Tuning a nanobody against Legionella cytochrome c5

The starting design was a nanobody (VHH) modelled against a largely helical patch of cytochrome c5 from Legionella jordanis. All structures here were predicted, and every verdict on binding came from scoring their interfaces, with nothing measured in the lab.

Target sequence: MHLRILPLIIGSVLAYTTSAATHHPQEFLKNIQGSKNEGEQIVQHFCSNCHAEQPMIVIGAPRMNQKEDWEPRIKNGVSVVMQHTIEGVGAMPPRGGCFECSDQQLILAIIAMLPKEFKESFSTALEKSNSK

Starting nanobody: EVQLVESGGGLVQAGGSLRLSCAASGRTSSTFYMGWFRQAPGKERTFVARISIVLGRTYYADSVKGRFTISRDNAKNTVYLQMNSLKPEDTAIYYCAAKYIFRPSGEFDYWGQGTQVTVSS

This is the structural model for those sequences.
């Protein structure tokens, strides 16, 4: 058989890791769909370089759970937050660079990054904007 | 486009239970609401229940509160309607419906073909 995933060589303990090395973002996103921590996993894999409490890339992105960072963005309204996420704004690329993420997954990621005190009001405002 | 296929309808005695399923396929990634409507013979279609796909919040018509429960299995893109304590007046065709994120037109944009529920005395 010529199904060699590369020379693959690489030990049997790594058989799964060899397969993981060929996975695409779409497979990851499909595999986490419906999990209890789906939003947190998306943040961890796609958003945290800029949005973590200690970001690797410092560009002024609102940091996870930081009320002082998120309050001005939330004050502009849920529609503006969603528009900026989908279309990009400043140094933040469209969809945070996760073009494979669904709109549902982007919403989950935003909610996961919000301080606890803003999660419910954001969710309620998002529902109102979609119910009419 | 999303496609919706209902199943689980049938004939059941009053006081009984049924569970309806609505499997979504196609462009499921943008749905914001999924829900259930019903239409009794000679009547207008009426709201039964809806669930926010992302947020998990549920809403029910007064006539079914406490008896019906809507839920979703996001991994399967499927929504369920658990119907308990069924009454003859619950007899109807039950339709699954979906509404997309960021589409402010009408309440629901897409509809299934319906599944018959008949509750006998």

Residues are numbered sequentially along each chain, without an antibody numbering scheme.

All three of the nanobody's CDR loops met the target. In CDR1, the backbones of Thr28 and Thr31 hydrogen-bonded to the target's Gln104, while Phe32 and Tyr33 lay against the helix carrying Glu127 and Asn130. In CDR2, Val54 rested on the target's Gln104, Ile107 and Leu108, Leu55 leaned on Ser123 and Glu127, and Arg57 formed salt bridges with Glu120 and Glu127. CDR3 reached the target's Asp103, Ile107, Asn130 and Met82, and the framework residues Asn74 and Asn77 hydrogen-bonded to its Gln33.

Each trial mutated the nanobody and was compared with the current lead, meaning the best design up to that point.

Trial 1. S29Y, in CDR1, was predicted to destabilize the complex. Ser29 had sat against the target's Ser102, in a loop just before a helix. With tyrosine there, the nanobody could not be placed reliably, so the new contacts were unknown. A bulky ring may be hard to accommodate where the two loops meet.

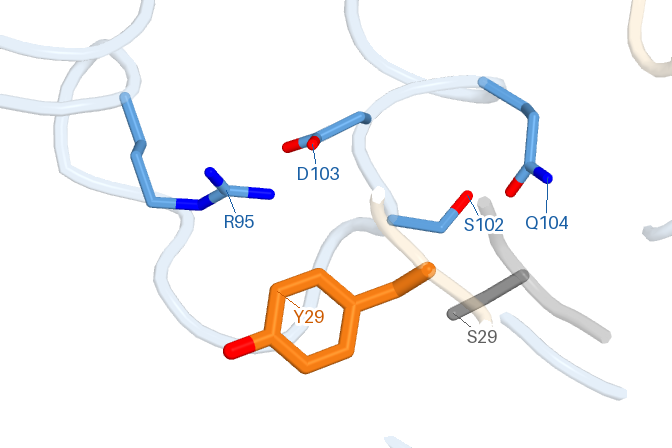
S29Y is shown near the target's Arg95, Ser102, Asp103 and Gln104, with the old side chain gray, the new one orange and target residues blue, as in all the close-ups. Throughout, dashed lines are the polar contacts of just the one model drawn; a bond that most other predictions lack is treated as absent in the text.

Trial 2. Y33T in CDR1 came together with I53Q and Y59H in CDR2, and computed binding went down. Tyr33 had covered the target's Glu127, Asn130 and Ser131, Tyr59 had hydrogen-bonded to Glu127, and Ile53 had only grazed Gln104. The variant had no dependable pose. Removing both tyrosines from one helix face was a plausible cost, but no single mutation could be blamed.

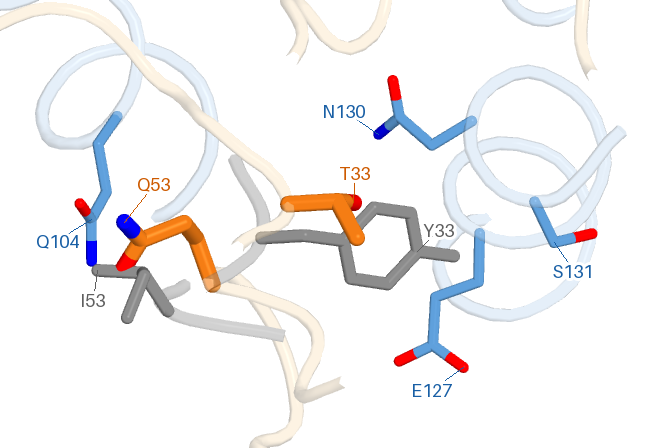
Y33T and I53Q are shown with the target's Gln104, Glu127, Asn130 and Ser131.

Trial 3. L55N, in CDR2, was predicted to be very damaging. Leu55 had rested on the target's Ser123 and Glu127, and the model settled on no clear binding mode without it. Asparagine has a similar branched shape but ends in a polar amide, which suggested that this spot needed a nonpolar surface even though those partners were polar.

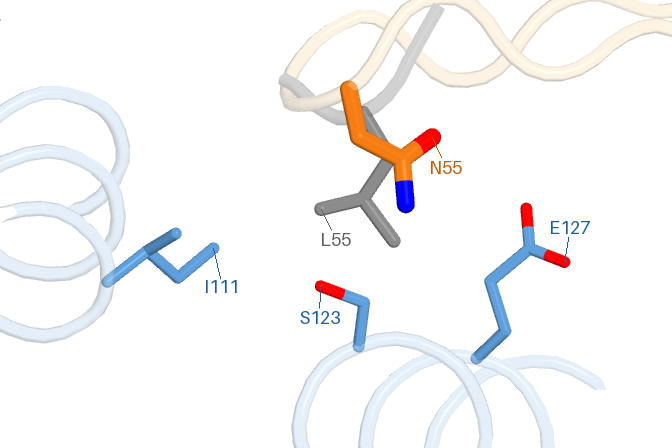
L55N is laid onto the earlier design's pose, beside the target's Ile111, Ser123 and Glu127.

Trial 4. Y100K, in CDR3, left computed binding essentially unchanged. Tyrosine and lysine alike only brushed the target's Asn130, which probably explained why such different side chains were interchangeable. The neighboring Lys99 gained a hydrogen bond to the backbone of Asn130, with no evident benefit. The mutation was not kept.

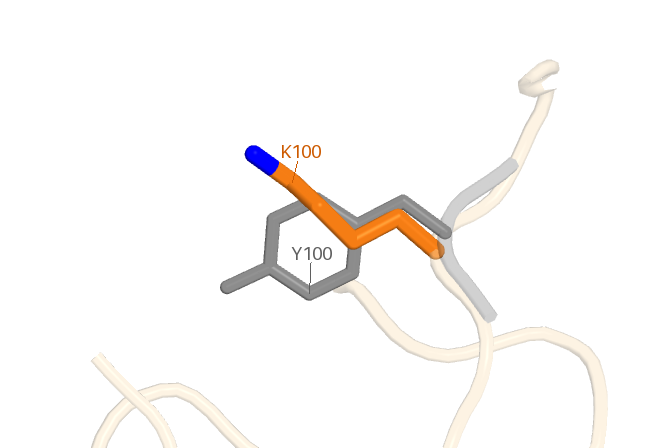
Y100K is shown with no target residue close enough to be drawn.

Trial 5. F32I, in CDR1, was inferior by the score. Phe32 had spread across the target's Leu126, Glu127 and Asn130, and the isoleucine variant's placement was too uncertain to read. Isoleucine is also hydrophobic, but it is smaller and branches near the backbone, so it probably could not cover the same stretch of helix.

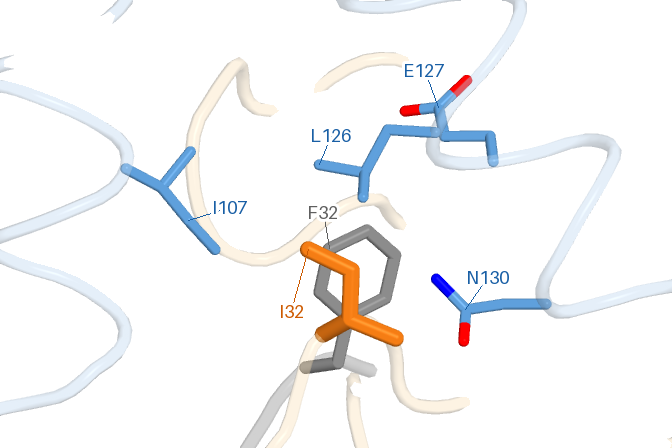
F32I is shown with the target's Ile107, Leu126, Glu127 and Asn130.

Trial 6. R57I, in CDR2, was predicted to be harmful. Besides its salt bridges to the target's Glu120 and Glu127, Arg57 had hydrogen-bonded to Thr124 and lain against Ser123. No trustworthy pose emerged for the variant. Isoleucine cannot make those polar interactions, and it may have offered too little surface to compensate.

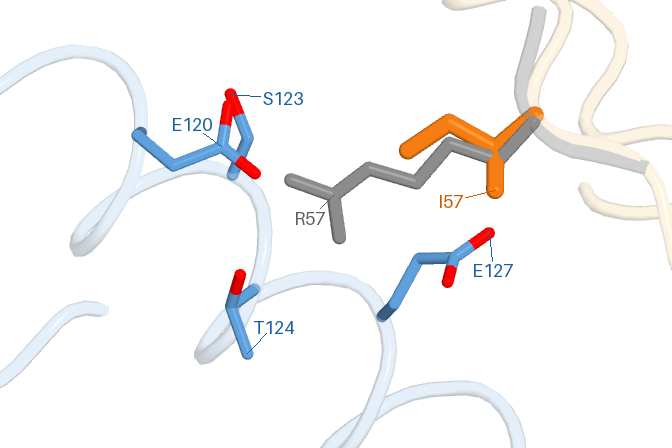
R57I is laid onto the earlier design's pose, beside the target's Glu120, Ser123, Thr124 and Glu127.

Trial 7. S52N, in CDR2, was predicted to stabilize the complex greatly. Ser52 had hardly reached the target's Glu127, whereas Asn52 hydrogen-bonded to it. The longer side chain apparently brought an amide donor within range of the carboxylate.

Other contacts shifted too. The backbone of the nanobody's Ser29 gained a hydrogen bond to Gln104, Lys99 gained one to the backbone of Asn130, and Phe102 met Asp103. Meanwhile Ser29 left the target's Ser102, Ser30 lost its bond to Asp103, and Tyr33 drew away from Ser131. This variant became the current lead.

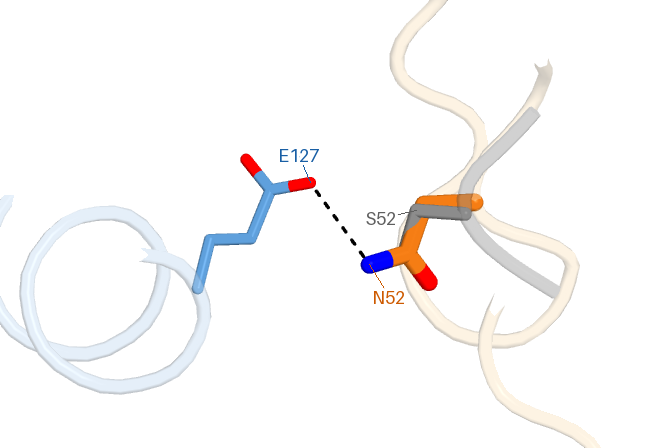
S52N is shown with the target's Glu127.

Trial 8. With P104F, in CDR3, computed binding fell. The nanobody's Pro104 had shared a backbone-to-backbone hydrogen bond with the target's terminal Lys132, while phenylalanine made no lasting contact. Proline restricts the backbone, and it may have held the loop in a shape that allowed this bond.

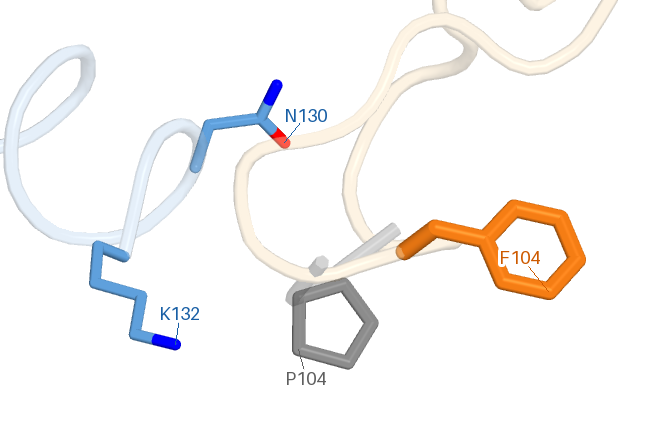
P104F is shown with the target's Asn130 and Lys132.

Trial 9. S29V in CDR1, combined with Y100R and P104E in CDR3, was predicted to be strongly destabilizing. Val29 kept the backbone bond to the target's Gln104 and added contact with Ser102, but Thr31 lost a hydrogen bond to Gln104. Arg100, like the tyrosine before it, only skimmed Asn130. Glu104 gave up the proline's backbone bond and made just glancing contact with the target's Ser131 and Lys132. That echoed trial 8, although the loss could not be divided among the three mutations.

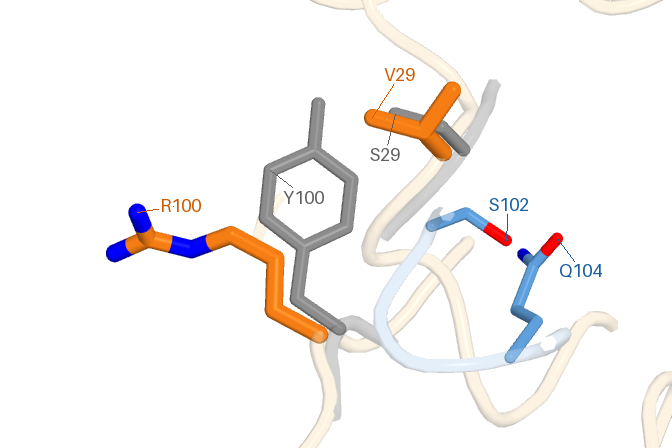
S29V and Y100R are shown with the target's Ser102 and Gln104.

Trial 10. L55V, in CDR2, was far inferior by the score. Valine still touched the target's Ser123 but no longer reached Glu127. Nearby, Arg57 lost its hydrogen bonds to Thr124 and the backbone of Glu120, and traded its snug contact with Ser123 for a hydrogen bond. CDR1 regained contacts with the target's Ser102 and Asp103, to no avail. Position 55 seemed to need leucine's length as well as its nonpolar character.

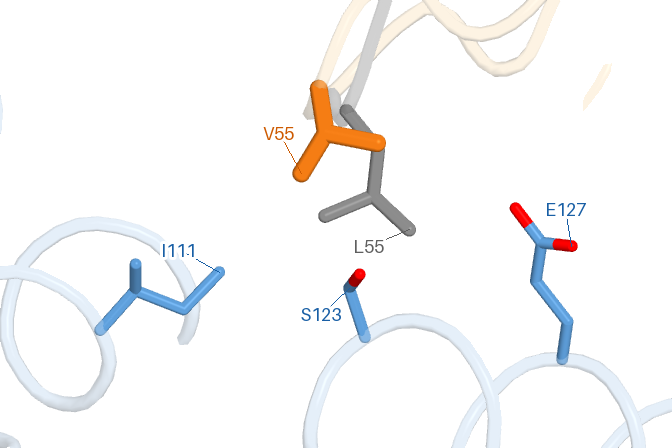
L55V is shown with the target's Ile111, Ser123 and Glu127.

Trial 11. S29T, in CDR1, was predicted to be tolerated, with no real gain or loss. Thr29 rested against the target's Ser102, and the backbone bond that Ser29 had made to Gln104 dropped away. Threonine stays small and keeps a hydroxyl, which may be why the exchange mattered so little. The current lead retained serine.

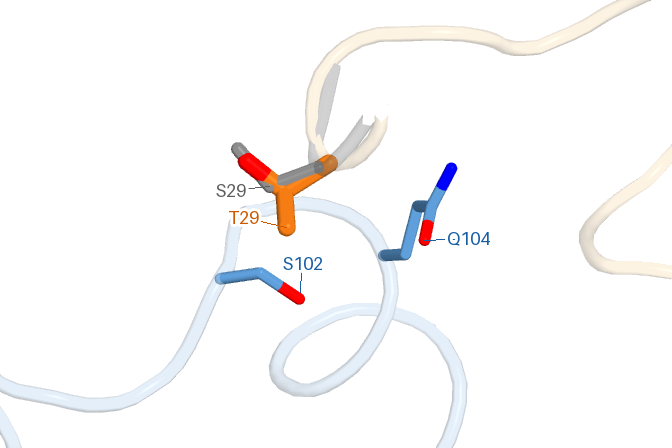
S29T is shown with the target's Ser102 and Gln104.

Trial 12. L55A, in CDR2, sent computed binding sharply down. Leucine's contacts with the target's Ser123 and Glu127 were presumably beyond a lone methyl group, though the variant's position was too poorly defined to tell. Together with asparagine and valine, this pointed to a need for a fairly long hydrophobic side chain.

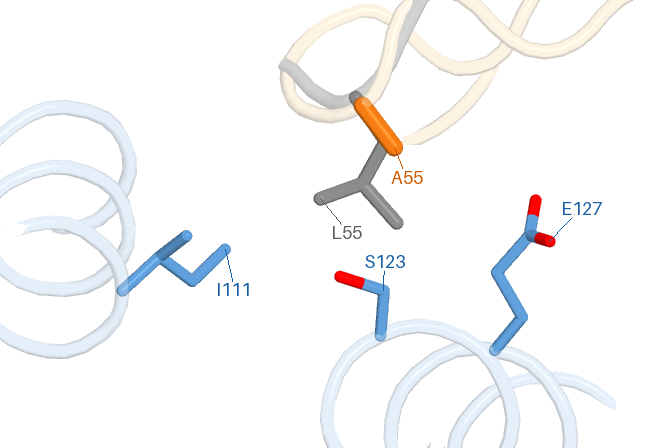
L55A is laid onto the earlier design's pose, beside the target's Ile111, Ser123 and Glu127.

Trial 13. R57H, in CDR2, was predicted to be damaging. His57 touched and hydrogen-bonded to the target's Glu127, but lacked arginine's salt bridges and its contacts with Glu120, Ser123 and Thr124. In CDR1, Ser29 and Thr31 each lost a hydrogen bond to Gln104, while Ser30 regained one to Asp103. The small, polar ring appeared to engage too little of the helix.

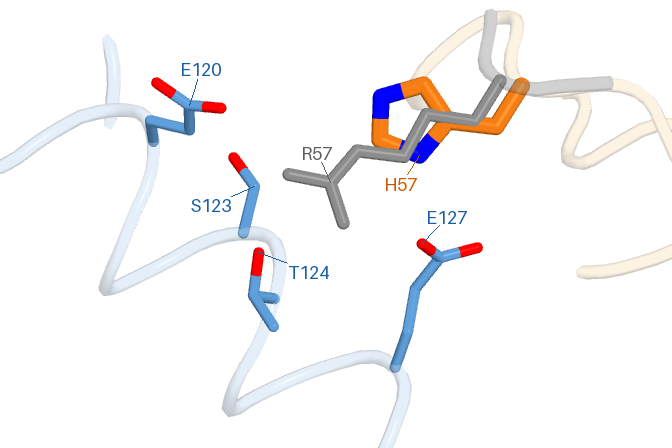
R57H is shown with the target's Glu120, Ser123, Thr124 and Glu127.

Trial 14. S29L, in CDR1, was predicted to be very harmful. Leu29 kept the backbone bond to the target's Gln104 and added contact with Ser102, so the local contacts did not explain the drop. Farther off, Arg57 lost its bond to the backbone of Glu120 and its close fit against Thr124. A larger residue at position 29 may have nudged the whole nanobody, which would also fit the tyrosine result and the tolerance of threonine.

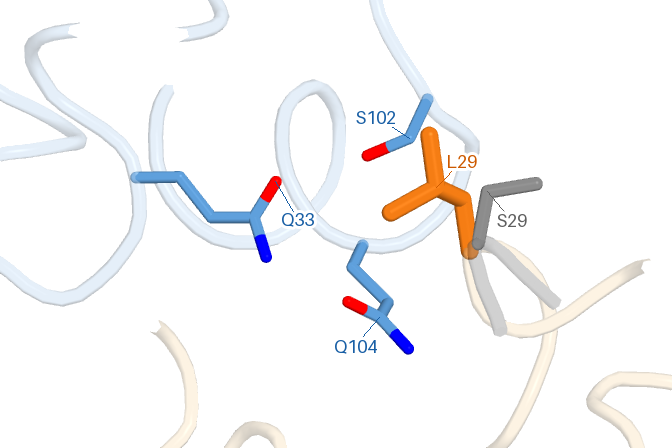
S29L is shown with the target's Gln33, Ser102 and Gln104.

Trial 15. For R57E, in CDR2, computed binding went down steeply. The mutation put a negative charge where arginine had paired with the target's Glu120 and Glu127. No convincing pose was found, but repulsion among the carboxylates was the likely cause.

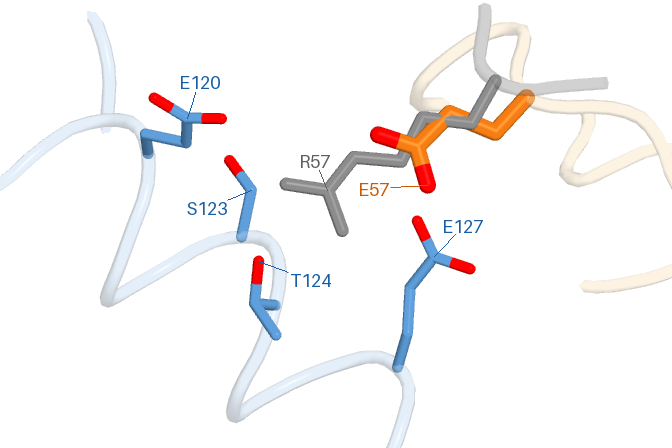
R57E is shown with the target's Glu120, Ser123, Thr124 and Glu127.

Trial 16. R57F, in CDR2, was predicted to be advantageous. Phe57 gave up arginine's salt bridges and hydrogen bonds and lay against the target's Ser123 and Glu127. In CDR1, Ser29 gained contact with the target's Ser102 and a backbone-to-backbone bond with Asp103, and Ser30 bonded to Asp103 again. Thr31 lost a hydrogen bond to Gln104, Phe32 left Glu127, and Ile101 left Gln104.

A positive charge was evidently not required at position 57. A broad nonpolar ring may cover this helix in a way that branched isoleucine and the smaller, polar histidine could not, though the shifts in CDR1 may also have contributed. The variant took over as the current lead.

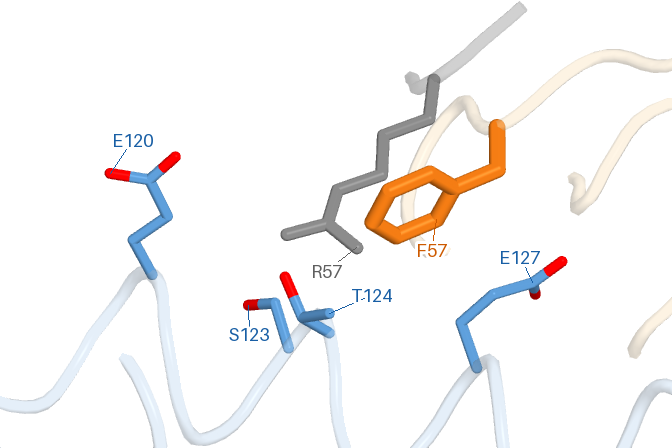
R57F is shown with the target's Glu120, Ser123, Thr124 and Glu127.

Trial 17. Y59V, in CDR2, was predicted to be harmless but no help. Tyr59 had hydrogen-bonded to the target's Glu127 in the starting design, but in the current lead it had no persistent partner, and valine found none either. There was seemingly little left to lose here. The current lead stayed as it was.

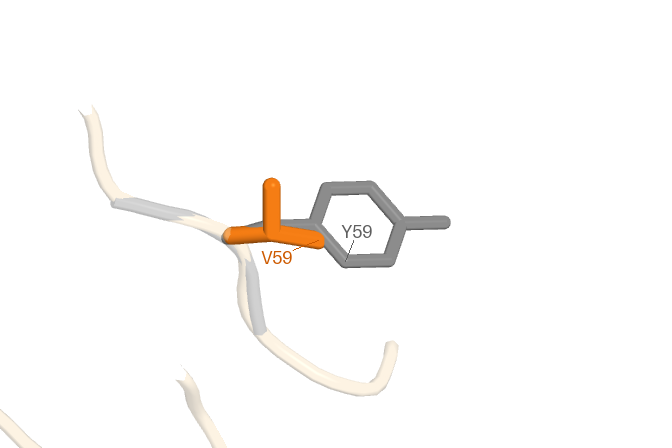
Y59V is shown with no target residue near enough to be drawn.

Trial 18. T31L in CDR1, Y59V in CDR2 and F102N in CDR3 were together superior by the score. Leu31 preserved the backbone bond to the target's Gln104, and Val59 stayed clear of the interface. The nanobody's Asn102 kept the backbone bond to Asn130 but lost phenylalanine's contact with Met82, and Ile101 lost touch with Asp103.

These contacts offered no clear reason for the gain. Since Y59V alone had made no difference, the benefit probably involved T31L, F102N or the combination, but neither of those was tested separately. All three mutations were carried forward.

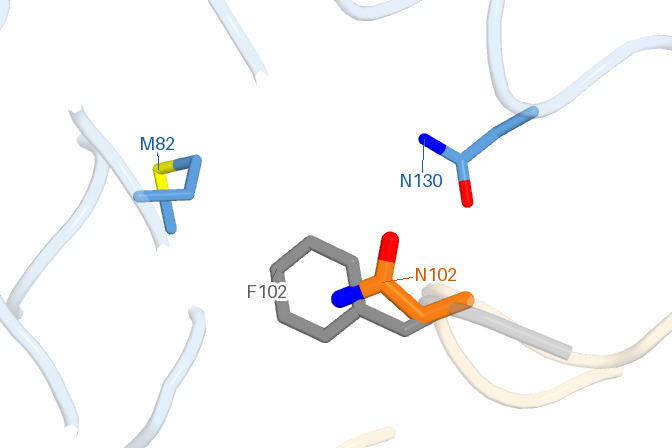
F102N is shown with the target's Met82 and Asn130.

The design from trial 18 was the best overall, carrying T31L, S52N, R57F, Y59V and F102N. Its interface was modelled with confidence, and its computed binding was far above that of the starting design.

Final nanobody: EVQLVESGGGLVQAGGSLRLSCAASGRTSSLFYMGWFRQAPGKERTFVARINIVLGFTVYADSVKGRFTISRDNAKNTVYLQMNSLKPEDTAIYYCAAKYINRPSGEFDYWGQGTQVTVSS

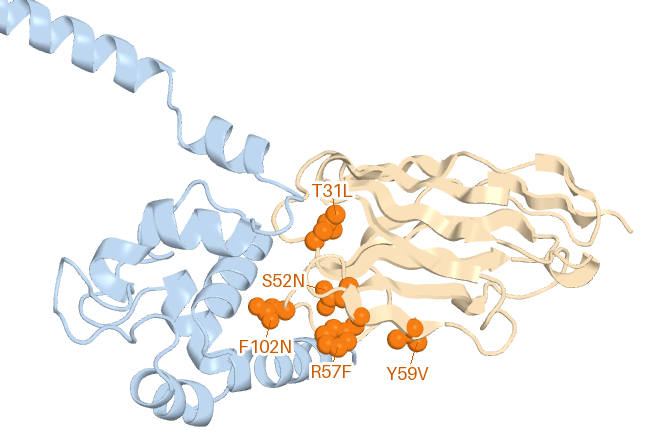
The whole final complex is shown with the target pale blue, the nanobody pale orange and the side chains that differ from the start as orange spheres.

For this target, the predictions favor a binder that surrounds Glu127 with hydrogen-bond donors and covers the helix around it with sizeable nonpolar side chains. In the final model, the nanobody's Asn52 and Tyr33 hydrogen-bonded to Glu127, and Arg50 formed a salt bridge with it. Leu55 lay on the target's Ser123 and Leu126, Phe57 on Ser123, Thr124 and Glu127, and Phe32 on Ile107, Leu126 and Asn130. Asparagine at 52, leucine at 55 and phenylalanine at 32 and 57 had the most direct support. Arg50 and Val54, which covered the target's Ile107 and Leu108, were never varied.

Around the target's Asp103 and Gln104, the predictions favor a close approach by the CDR1 backbone, with a small polar residue such as serine or threonine at binder position 29. They also favor keeping the nanobody's Pro104, while its positions 59 and 100 looked permissive. The changes to avoid, by the same predictions, are bulk at 29, a shorter or polar residue at 55, isoleucine at 32, and isoleucine, histidine or above all a negative charge at 57.